Refining a minibinder against a ribbon-helix-helix protein

The target was a ribbon-helix-helix domain-containing protein from Ignavibacteriota, and the sequence used may represent a single domain of it. Its binding site combined strands, a helical region and nearby loops, all faced by the first two helices of a 93-residue minibinder.

Target sequence: MIKKIITTVLDPEVKDKLYKYSQENYIPAGKIVANSINEFNNSIKTNRDYKLKFNDFDRIKTETFNCSITEDLFKIVVELSTNLGISKRLLLREIITDFVTQKL

Starting binder: HNSNLTPEQELQRIKRSVPERFEDIALVKGLWKKEKDPENKRLFKEELISVIEEAINFANKKLGAKGATKKQKKLLKKVIKRANKILKKVKAQ

The two are predicted to dock like this:
């Protein structure tokens, strides 16, 4: 299985909640991220008018987040970001933040 | 994607996007340079190349769009030149 590293920035509260959920449930953070990408990919098929939550690129008080994902998921992120006309980092911030705040 | 933008509105949209893309490049470059584990360092280098190529692809798509103005093309060519210079340095390391 070929691995890729993805990078983004997250609000500290979101990053803390992601790692807390990971520790409490014995689920690697990379698996949680993989699930969030797959869920978003499935949902976007029926919601082509997705509205970005982070419409500015002000990164004050955000923290760097990175993890390993499979090459197949990396290709999905690349395709999604290309189709939406945004960077992978902005897309990943949207996906992870929505998943953490709405599902965890 | 906004097909109803005037040429000046599209120019301003491109101008806003450029700093963000180079900020992304700088951030991942920092992660790559700081990483001490050889396997992780290799993976961060690959991500950095991907982020740089993302910026080049963005600029090329806009450069090839119907109705791209001389001002838009000049800016986009500068983005491609700058990103390619960085890419060349990264691949040499």
């Amino acid at each position: 299985m070929i691995k890729k590293i993805i990078t983004t920035v997250l609000d500290p509260e979101v990053k803390d909640k992601l790692y807390k959920y990971s520790q409490e449930n014995y689920i690697p953070a990379g698996k949680i991220v993989a699930n969030s990408i797959n869920e978003f990919n499935n949902s976007i098929k029926t919601n082509r008018d997705y509205k970005l939550k982070f419409n500015d690129f002000d990164r004050i008080k955000t923290e760097t987040f990175n993890c390993s994902i499979t090459e197949d998921l990396f290709k999905i992120v690349v395709e999604l970001s290309t189709n939406l006309g945004i960077s992978k980092r902005l897309l990943l911030r949207e996906i992870i933040t929505d998943f953490v705040t709405q599902k965890l | 994607h906004n097909s109803n933008l005037t040429p000046e509105q599209e120019l301003q949209r491109i101008k806003r996007s450029v700093p963000e893309r180079f900020e992304d490049i700088a951030l991942v470059k920092g992660l790559w340079k700081k990483e001490k584990d050889p396997e992780n360092k290799r993976l961060f280098k690959e991500e950095l190349i991907s982020v740089i190529e993302e910026a080049i692809n963005f600029a090329n798509k806009k450069l090839g769009a119907k109705g791209a103005t001389k001002k838009q093309k000049k800016l986009l060519k500068k983005v491609i030149k700058r990103a390619n210079k960085i890419l060349k340095k990264v691949k040499a390391q």

All structures and binding outcomes here were estimated by computation, and none was measured. Each candidate carried one change to the binder and was compared with the current lead, which at first was the starting design.

1. With Asp24→Glu, the complex was predicted to be much more loosely bound. In the binder's first helix, Asp24 had formed salt bridges with target Arg59 and Arg89 and rested against the latter. Glutamate kept the charge but added a methylene group, and the candidate could not be placed reliably on the target. The extra reach may have disturbed the charge pairing in this particular arrangement.

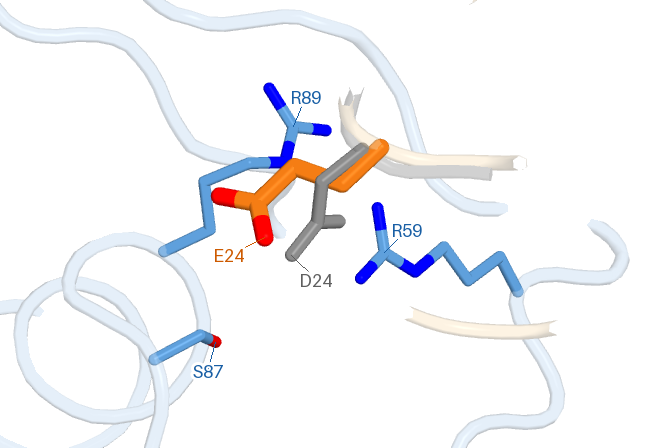
Asp24→Glu, overlaid on the earlier pose near target Arg59, Ser87 and Arg89, with the old side chain gray, the new one orange and target residues blue. The close-ups each come from a single predicted structure, whose polar contacts are dashed; a bond that most other predictions lack is treated as absent in the text.

2. The Glu46→Tyr candidate was set against the current lead, and its predicted binding was far inferior. Glu46, in the second helix, had made a salt bridge with Lys4 on a target strand. Tyrosine replaced the negative charge with a bulky neutral ring, and no dependable pose emerged, suggesting that the charge pair helped position this helix.

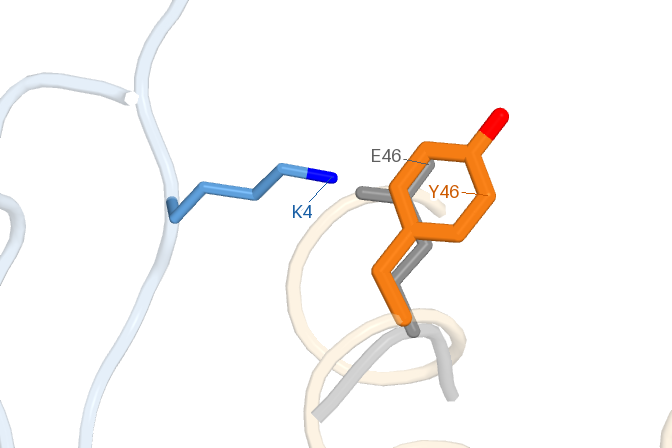
Glu46→Tyr beside target Lys4.

3. With Glu20→Pro, the binder's modelled hold on the target loosened. Glu20, in the first helix, had lain against target Phe57. Proline kept that contact, and the backbone at this position gained a hydrogen bond to target Arg59. The contacts did not explain the decline, though proline's rigid, nonpolar ring may have been a poor substitute for a flexible polar chain.

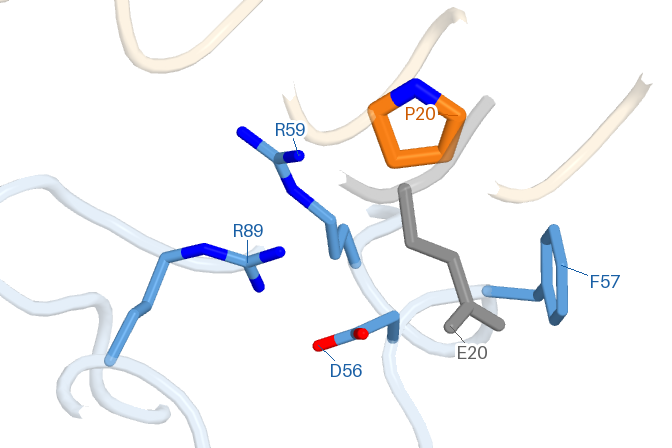
Glu20→Pro with target Asp56, Phe57, Arg59 and Arg89.

4. Our model suggested that Leu31→Phe had little effect on recognition of the target. Leu31, in the first helix, had only grazed the target's strand residues Thr7 and Thr64, whereas phenylalanine settled against Thr64. There appeared to be room for a ring but no real benefit from it, and the lead kept leucine.

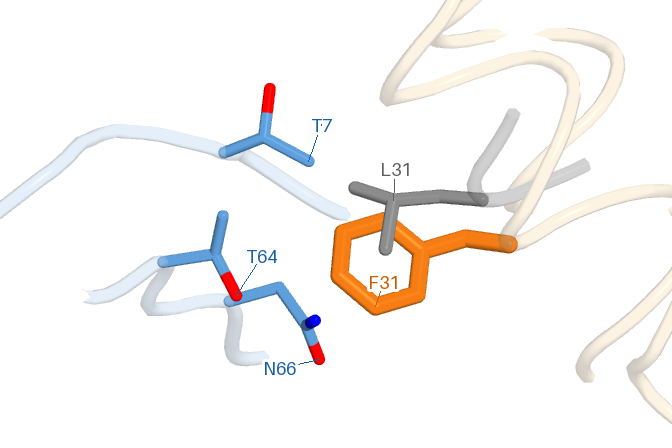
Leu31→Phe with target Thr7, Thr64 and Asn66.

5. With Glu47→Trp, the predicted complex seemed far less tightly bound. From the second helix, Glu47 had touched target Ile6, hydrogen-bonded to both the backbone and side chain of Thr7, and formed a salt bridge with Lys88. It thus linked a target strand to the helical region. Tryptophan could not reproduce that carboxylate chemistry, which probably explains why the candidate had no convincing pose.

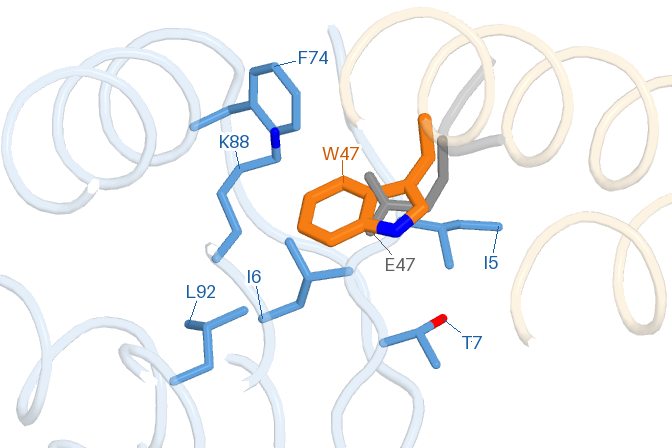
Glu47→Trp with target Ile5, Ile6, Thr7, Phe74 and Lys88.

6. Set against the current lead, the Phe44→Tyr candidate was markedly inferior in computed binding. Phe44, in the second helix, had sat against target Ile5 and Asn66. Tyrosine retained only Ile5, the binder shifted, and its Glu20 lost touch with target Phe57. The ring's environment apparently could not accommodate an added hydroxyl without rearranging.

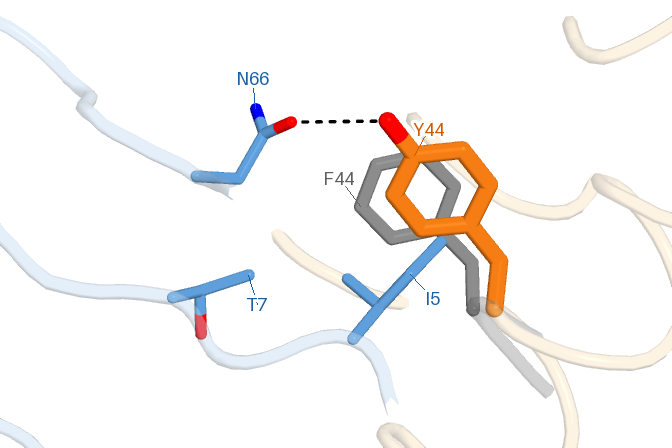
Phe44→Tyr with target Ile5, Thr7 and Asn66.

7. With Glu54→Gln, the binder's predicted hold tightened. Glu54, in the second helix, had rested on target Ser87 and hydrogen-bonded to the backbone of Lys88. Glutamine kept that bond and traded the Ser87 contact for hydrogen bonds to Ser81 and Thr82. An amide can donate as well as accept hydrogen bonds, which likely suited these hydroxyl-bearing residues. Elsewhere, binder Arg21 met target Ser87 and binder Ser50 met Phe74, while Glu20 left Phe57. This candidate became the current lead.

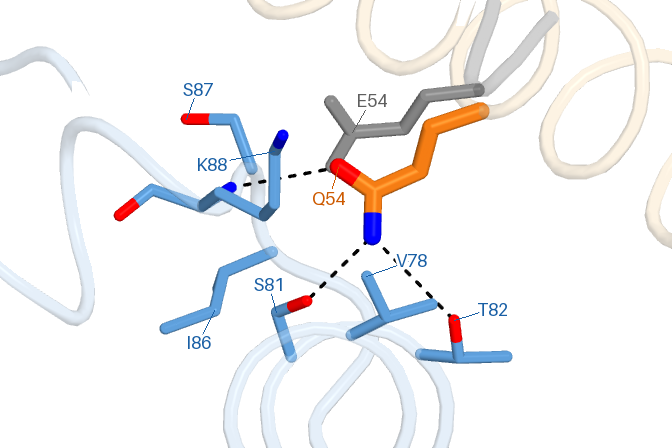
Glu54→Gln with target Ser81, Thr82, Ser87 and Lys88.

8. Our model suggested that Leu43→Met hindered recognition. Leu43, in the second helix, had leaned on target Ile5, and methionine spread across Lys3, Lys4 and Ile5. The broader contact did not account for the poorer result. One possibility is that compact, branched leucine fitted against the strand better than a more flexible chain.

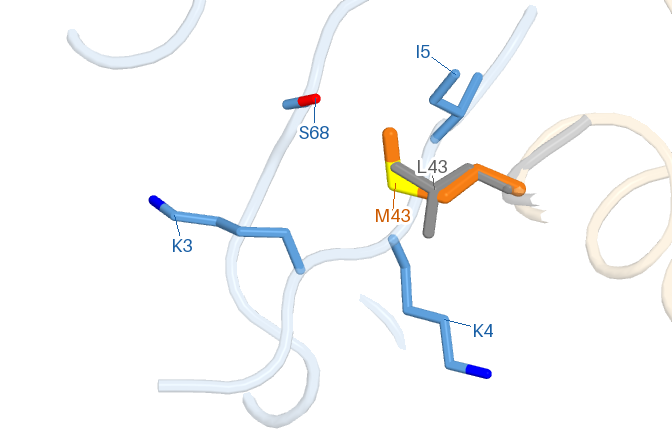
Leu43→Met with target Lys3, Lys4 and Ile5.

9. With Glu20→Ala, the modelled complex seemed much more loosely bound. In the current lead, Glu20 now lay against Arg59 in a target loop and formed a salt bridge with it. Alanine offered neither the reach nor a polar tip for that partner, a plausible reason why the candidate's position on the target became uncertain.

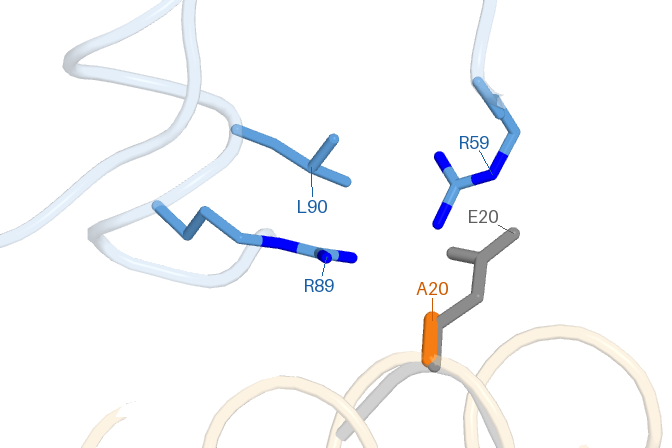
Glu20→Ala, overlaid on the earlier pose near target Arg59, Arg89 and Leu90.

10. The Glu20→Tyr candidate was compared with the current lead, and its predicted binding proved far inferior. The ring lay against target Asp56, Phe57 and Arg59, and binder Gln54 gained contact with target Lys88, but the salt bridge to Arg59 was gone. Together with the proline and alanine results, this suggested that position 20 needed a flexible polar side chain more than added surface.

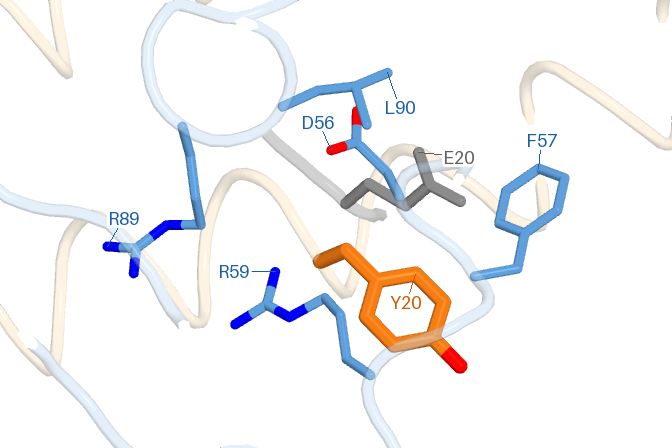
Glu20→Tyr with target Asp56, Phe57, Arg59 and Arg89.

11. With Leu27→Met, the binder's hold was predicted to tighten. Leu27, in the first helix, had only brushed target Val9 and Thr64. Methionine made fuller contact with both and also reached Thr8. Its longer, unbranched chain probably closed a gap over the target's strands. The change was carried forward alongside Gln54 in the new lead.

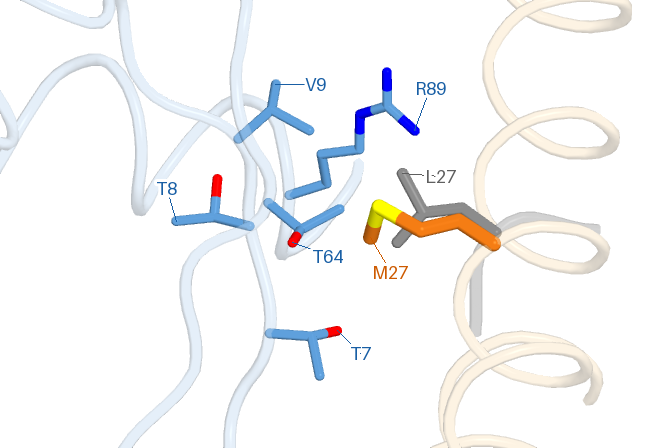
Leu27→Met with target Thr7, Thr8, Val9 and Thr64.

12. Our model suggested that Leu43→Tyr severely hindered recognition. Replacing the leucine that rested on target Ile5 with a large, hydroxyl-tipped ring left no trustworthy pose. Since methionine had also fared worse here, this spot seemed to favor leucine's particular size and shape.

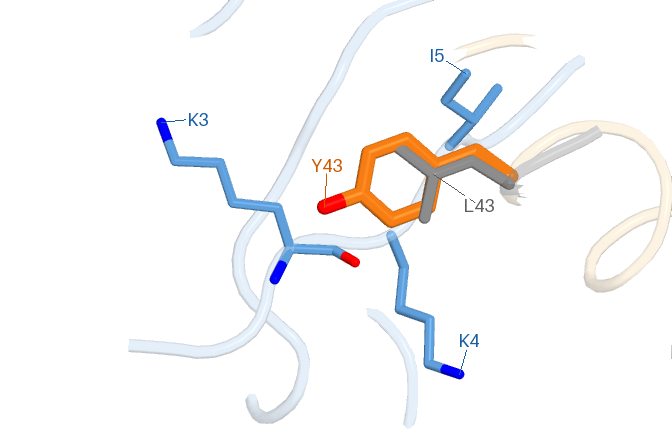
Leu43→Tyr, overlaid on the earlier pose near target Lys3, Lys4 and Ile5.

13. With Asp24→Glu, now made in the lead carrying Met27 and Gln54, the complex was predicted to be more tightly bound. By this stage Asp24 no longer formed its original salt bridges and simply rested against target Arg89. Glutamate kept that contact and reached the Arg89 backbone with a hydrogen bond. Binder Glu20 gained a salt bridge and a backbone hydrogen bond to Arg89, and Met27 also met that arginine, although Gln54 lost its bond to the target's Lys88 backbone. The same change had done badly in the first candidate, so the extra length apparently helped only once the surrounding contacts had rearranged. This became the current lead.

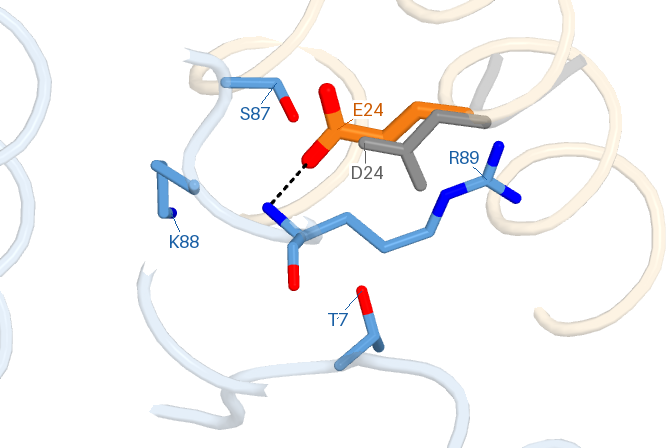
Asp24→Glu with target Thr7, Ser87, Lys88 and Arg89.

14. The Glu23→Asp candidate was set against the current lead, and their predicted binding was essentially indistinguishable. Glu23, in the first helix, had formed salt bridges with target Arg59 and Arg89, and aspartate preserved them. The long, flexible arginines could presumably adjust to either acid. The lead retained glutamate.

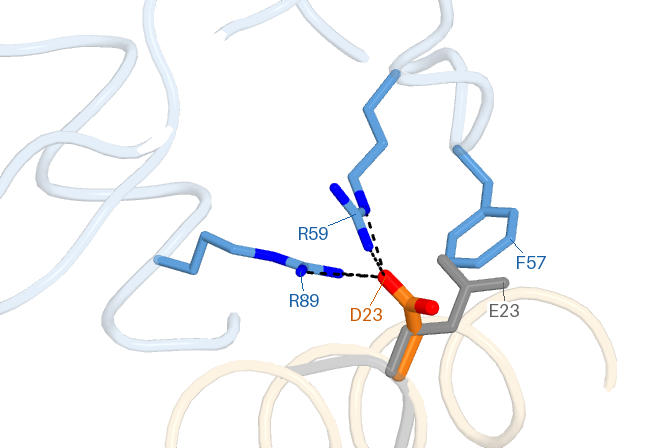
Glu23→Asp with target Phe57, Arg59 and Arg89.

15. With Arg21→Asn, the computed hold on the target loosened sharply. Arg21, in the first helix, had stretched along target loop residues Ile86 and Ser87, whereas the shorter asparagine made no lasting contact. Binder Glu20 and Glu23 lost their salt bridges to target Arg89, and Glu20 also lost a hydrogen bond to Ser87. New contacts, from Glu20 to Arg59 and from Gln54 to Ser87 and the Lys88 backbone, did not compensate. Arginine's long chain may have steadied this whole region.

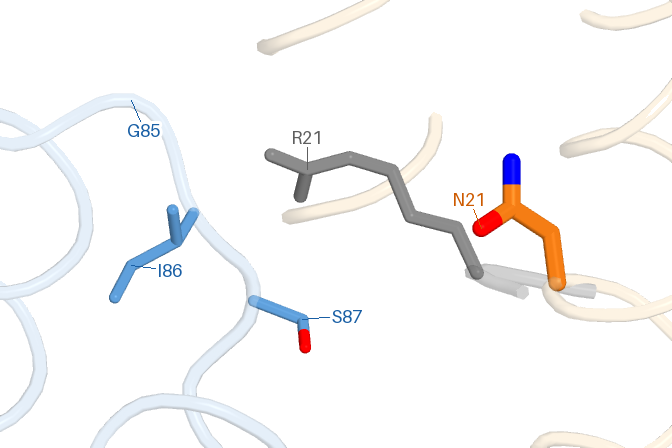
Arg21→Asn with target Gly85, Ile86 and Ser87.

16. Our model suggested that Gln54→Tyr greatly impaired recognition. Gln54 had hydrogen-bonded to target Ser81 and Thr82 while lying against Lys88, and with tyrosine no reliable complex was obtained. A rigid ring would hold its hydroxyl farther out than the amide, and probably could not meet the same partners without crowding them.

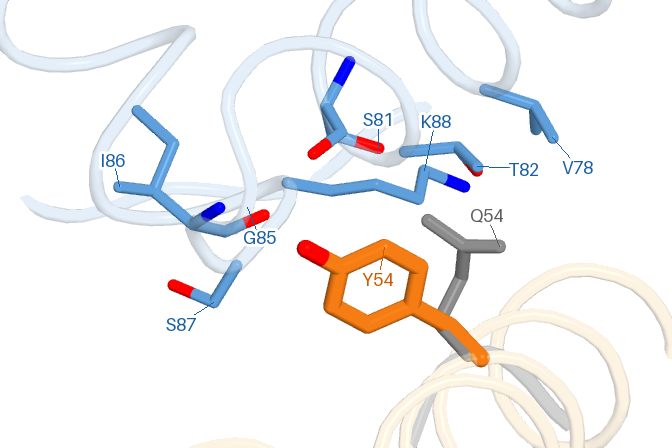
Gln54→Tyr, overlaid on the earlier pose near target Ser81, Thr82, Ser87 and Lys88.

17. With Glu24→Tyr, the predicted complex seemed far more loosely bound. Glu24 had nestled against target Arg89 and hydrogen-bonded to its backbone, but the tyrosine candidate found no well-defined placement. Even the small difference between aspartate and glutamate had mattered here, so a bulky neutral ring was likely a poor match in both shape and charge.

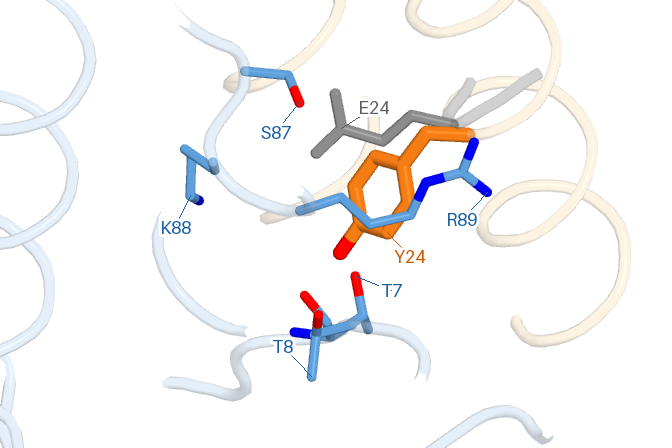
Glu24→Tyr, overlaid on the earlier pose near target Thr7, Ser87, Lys88 and Arg89.

18. Against the current lead, the Glu20→Gln candidate was about equal in predicted binding. Glutamine kept the backbone hydrogen bond to target Arg89 but gave up glutamate's salt bridge to it and hydrogen bond to Ser87. Instead, it touched Asp56 and Phe57 and hydrogen-bonded to Arg59. Binder Lys61 gained a hydrogen bond to the target's Thr82 backbone, while Glu23 lost its salt bridge to Arg89. In this setting, a polar chain of the same length seemed sufficient without the charge. Glu20 stayed in the lead.

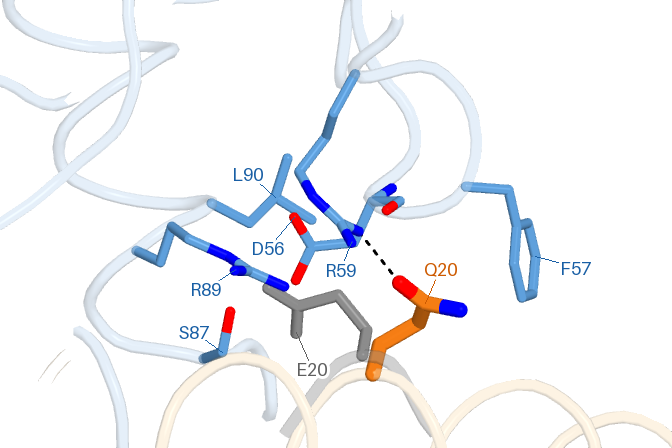
Glu20→Gln with target Asp56, Phe57, Arg59, Ser87 and Arg89.

19. With Arg21→Trp, the binder's modelled hold loosened greatly. Tryptophan replaced the chain lying along target Ile86 and Ser87, and the resulting pose was too uncertain to interpret. Since neither a short amide nor a broad ring had substituted well, arginine's slender reach, and perhaps its charge, appeared to matter.

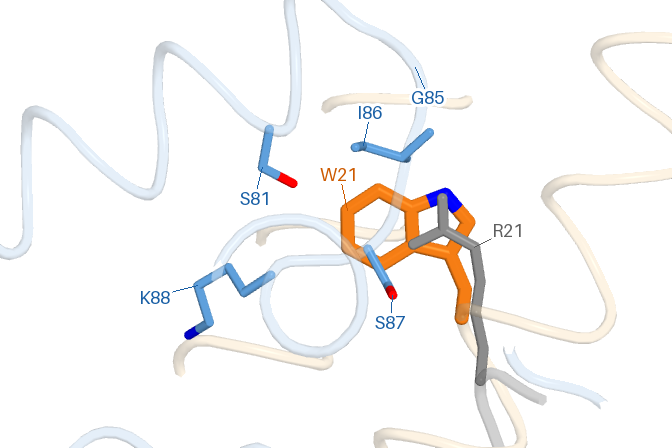
Arg21→Trp with target Gly85, Ile86, Ser87 and Lys88.

The best design overall was the lead from candidate 13, carrying Asp24→Glu + Leu27→Met + Glu54→Gln. It was predicted to bind far better than the starting design, and its interface was modelled with confidence.

Final binder: HNSNLTPEQELQRIKRSVPERFEEIAMVKGLWKKEKDPENKRLFKEELISVIEQAINFANKKLGAKGATKKQKKLLKKVIKRANKILKKVKAQ

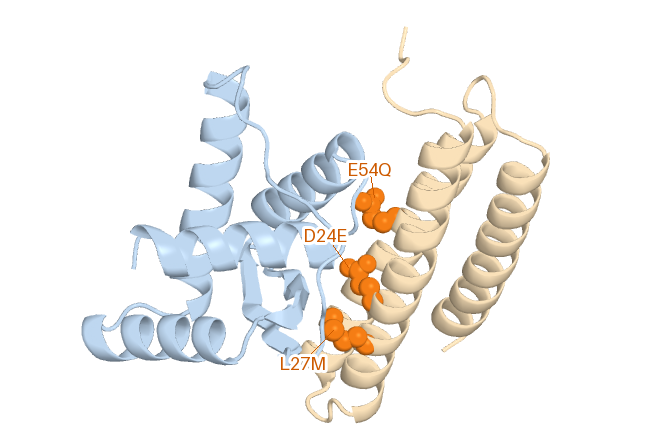
The whole final complex, with the target pale blue, the binder pale orange and the side chains that differ from the start shown as orange spheres.

For this target, the predictions favored a binder that met the basic residues with acidic or polar side chains. On the second helix, Glu46 paired with target Lys4 and Glu47 bridged Thr7 and Lys88, supported by a hydrogen bond from Ser50 to Lys88. On the first helix, positions 20, 23 and 24 gathered around target Arg89 and Arg59. Position 20 accepted glutamate or glutamine, position 23 accepted either acid, and position 24 preferred glutamate only after Met27 and Gln54 were in place. Near the target's helical region and adjoining loop, the models favored the amide of Gln54 for Ser81 and Thr82, and the long chain of Arg21 along Ile86 and Ser87.

Over the target's strands, the predictions favored closely fitted nonpolar side chains: Leu43 and Phe44 against Ile5, and Met27 and Val28 against Thr7, with the methionine extending to Thr8 and Thr64. Position 31 tolerated leucine or phenylalanine. The changes to avoid were tyrosine or tryptophan, which fared much worse wherever they were introduced, along with proline or alanine at position 20, asparagine at 21 and methionine at 43. Touching more of the target did not by itself improve predicted binding, and the gains came from modest adjustments of reach or hydrogen bonding.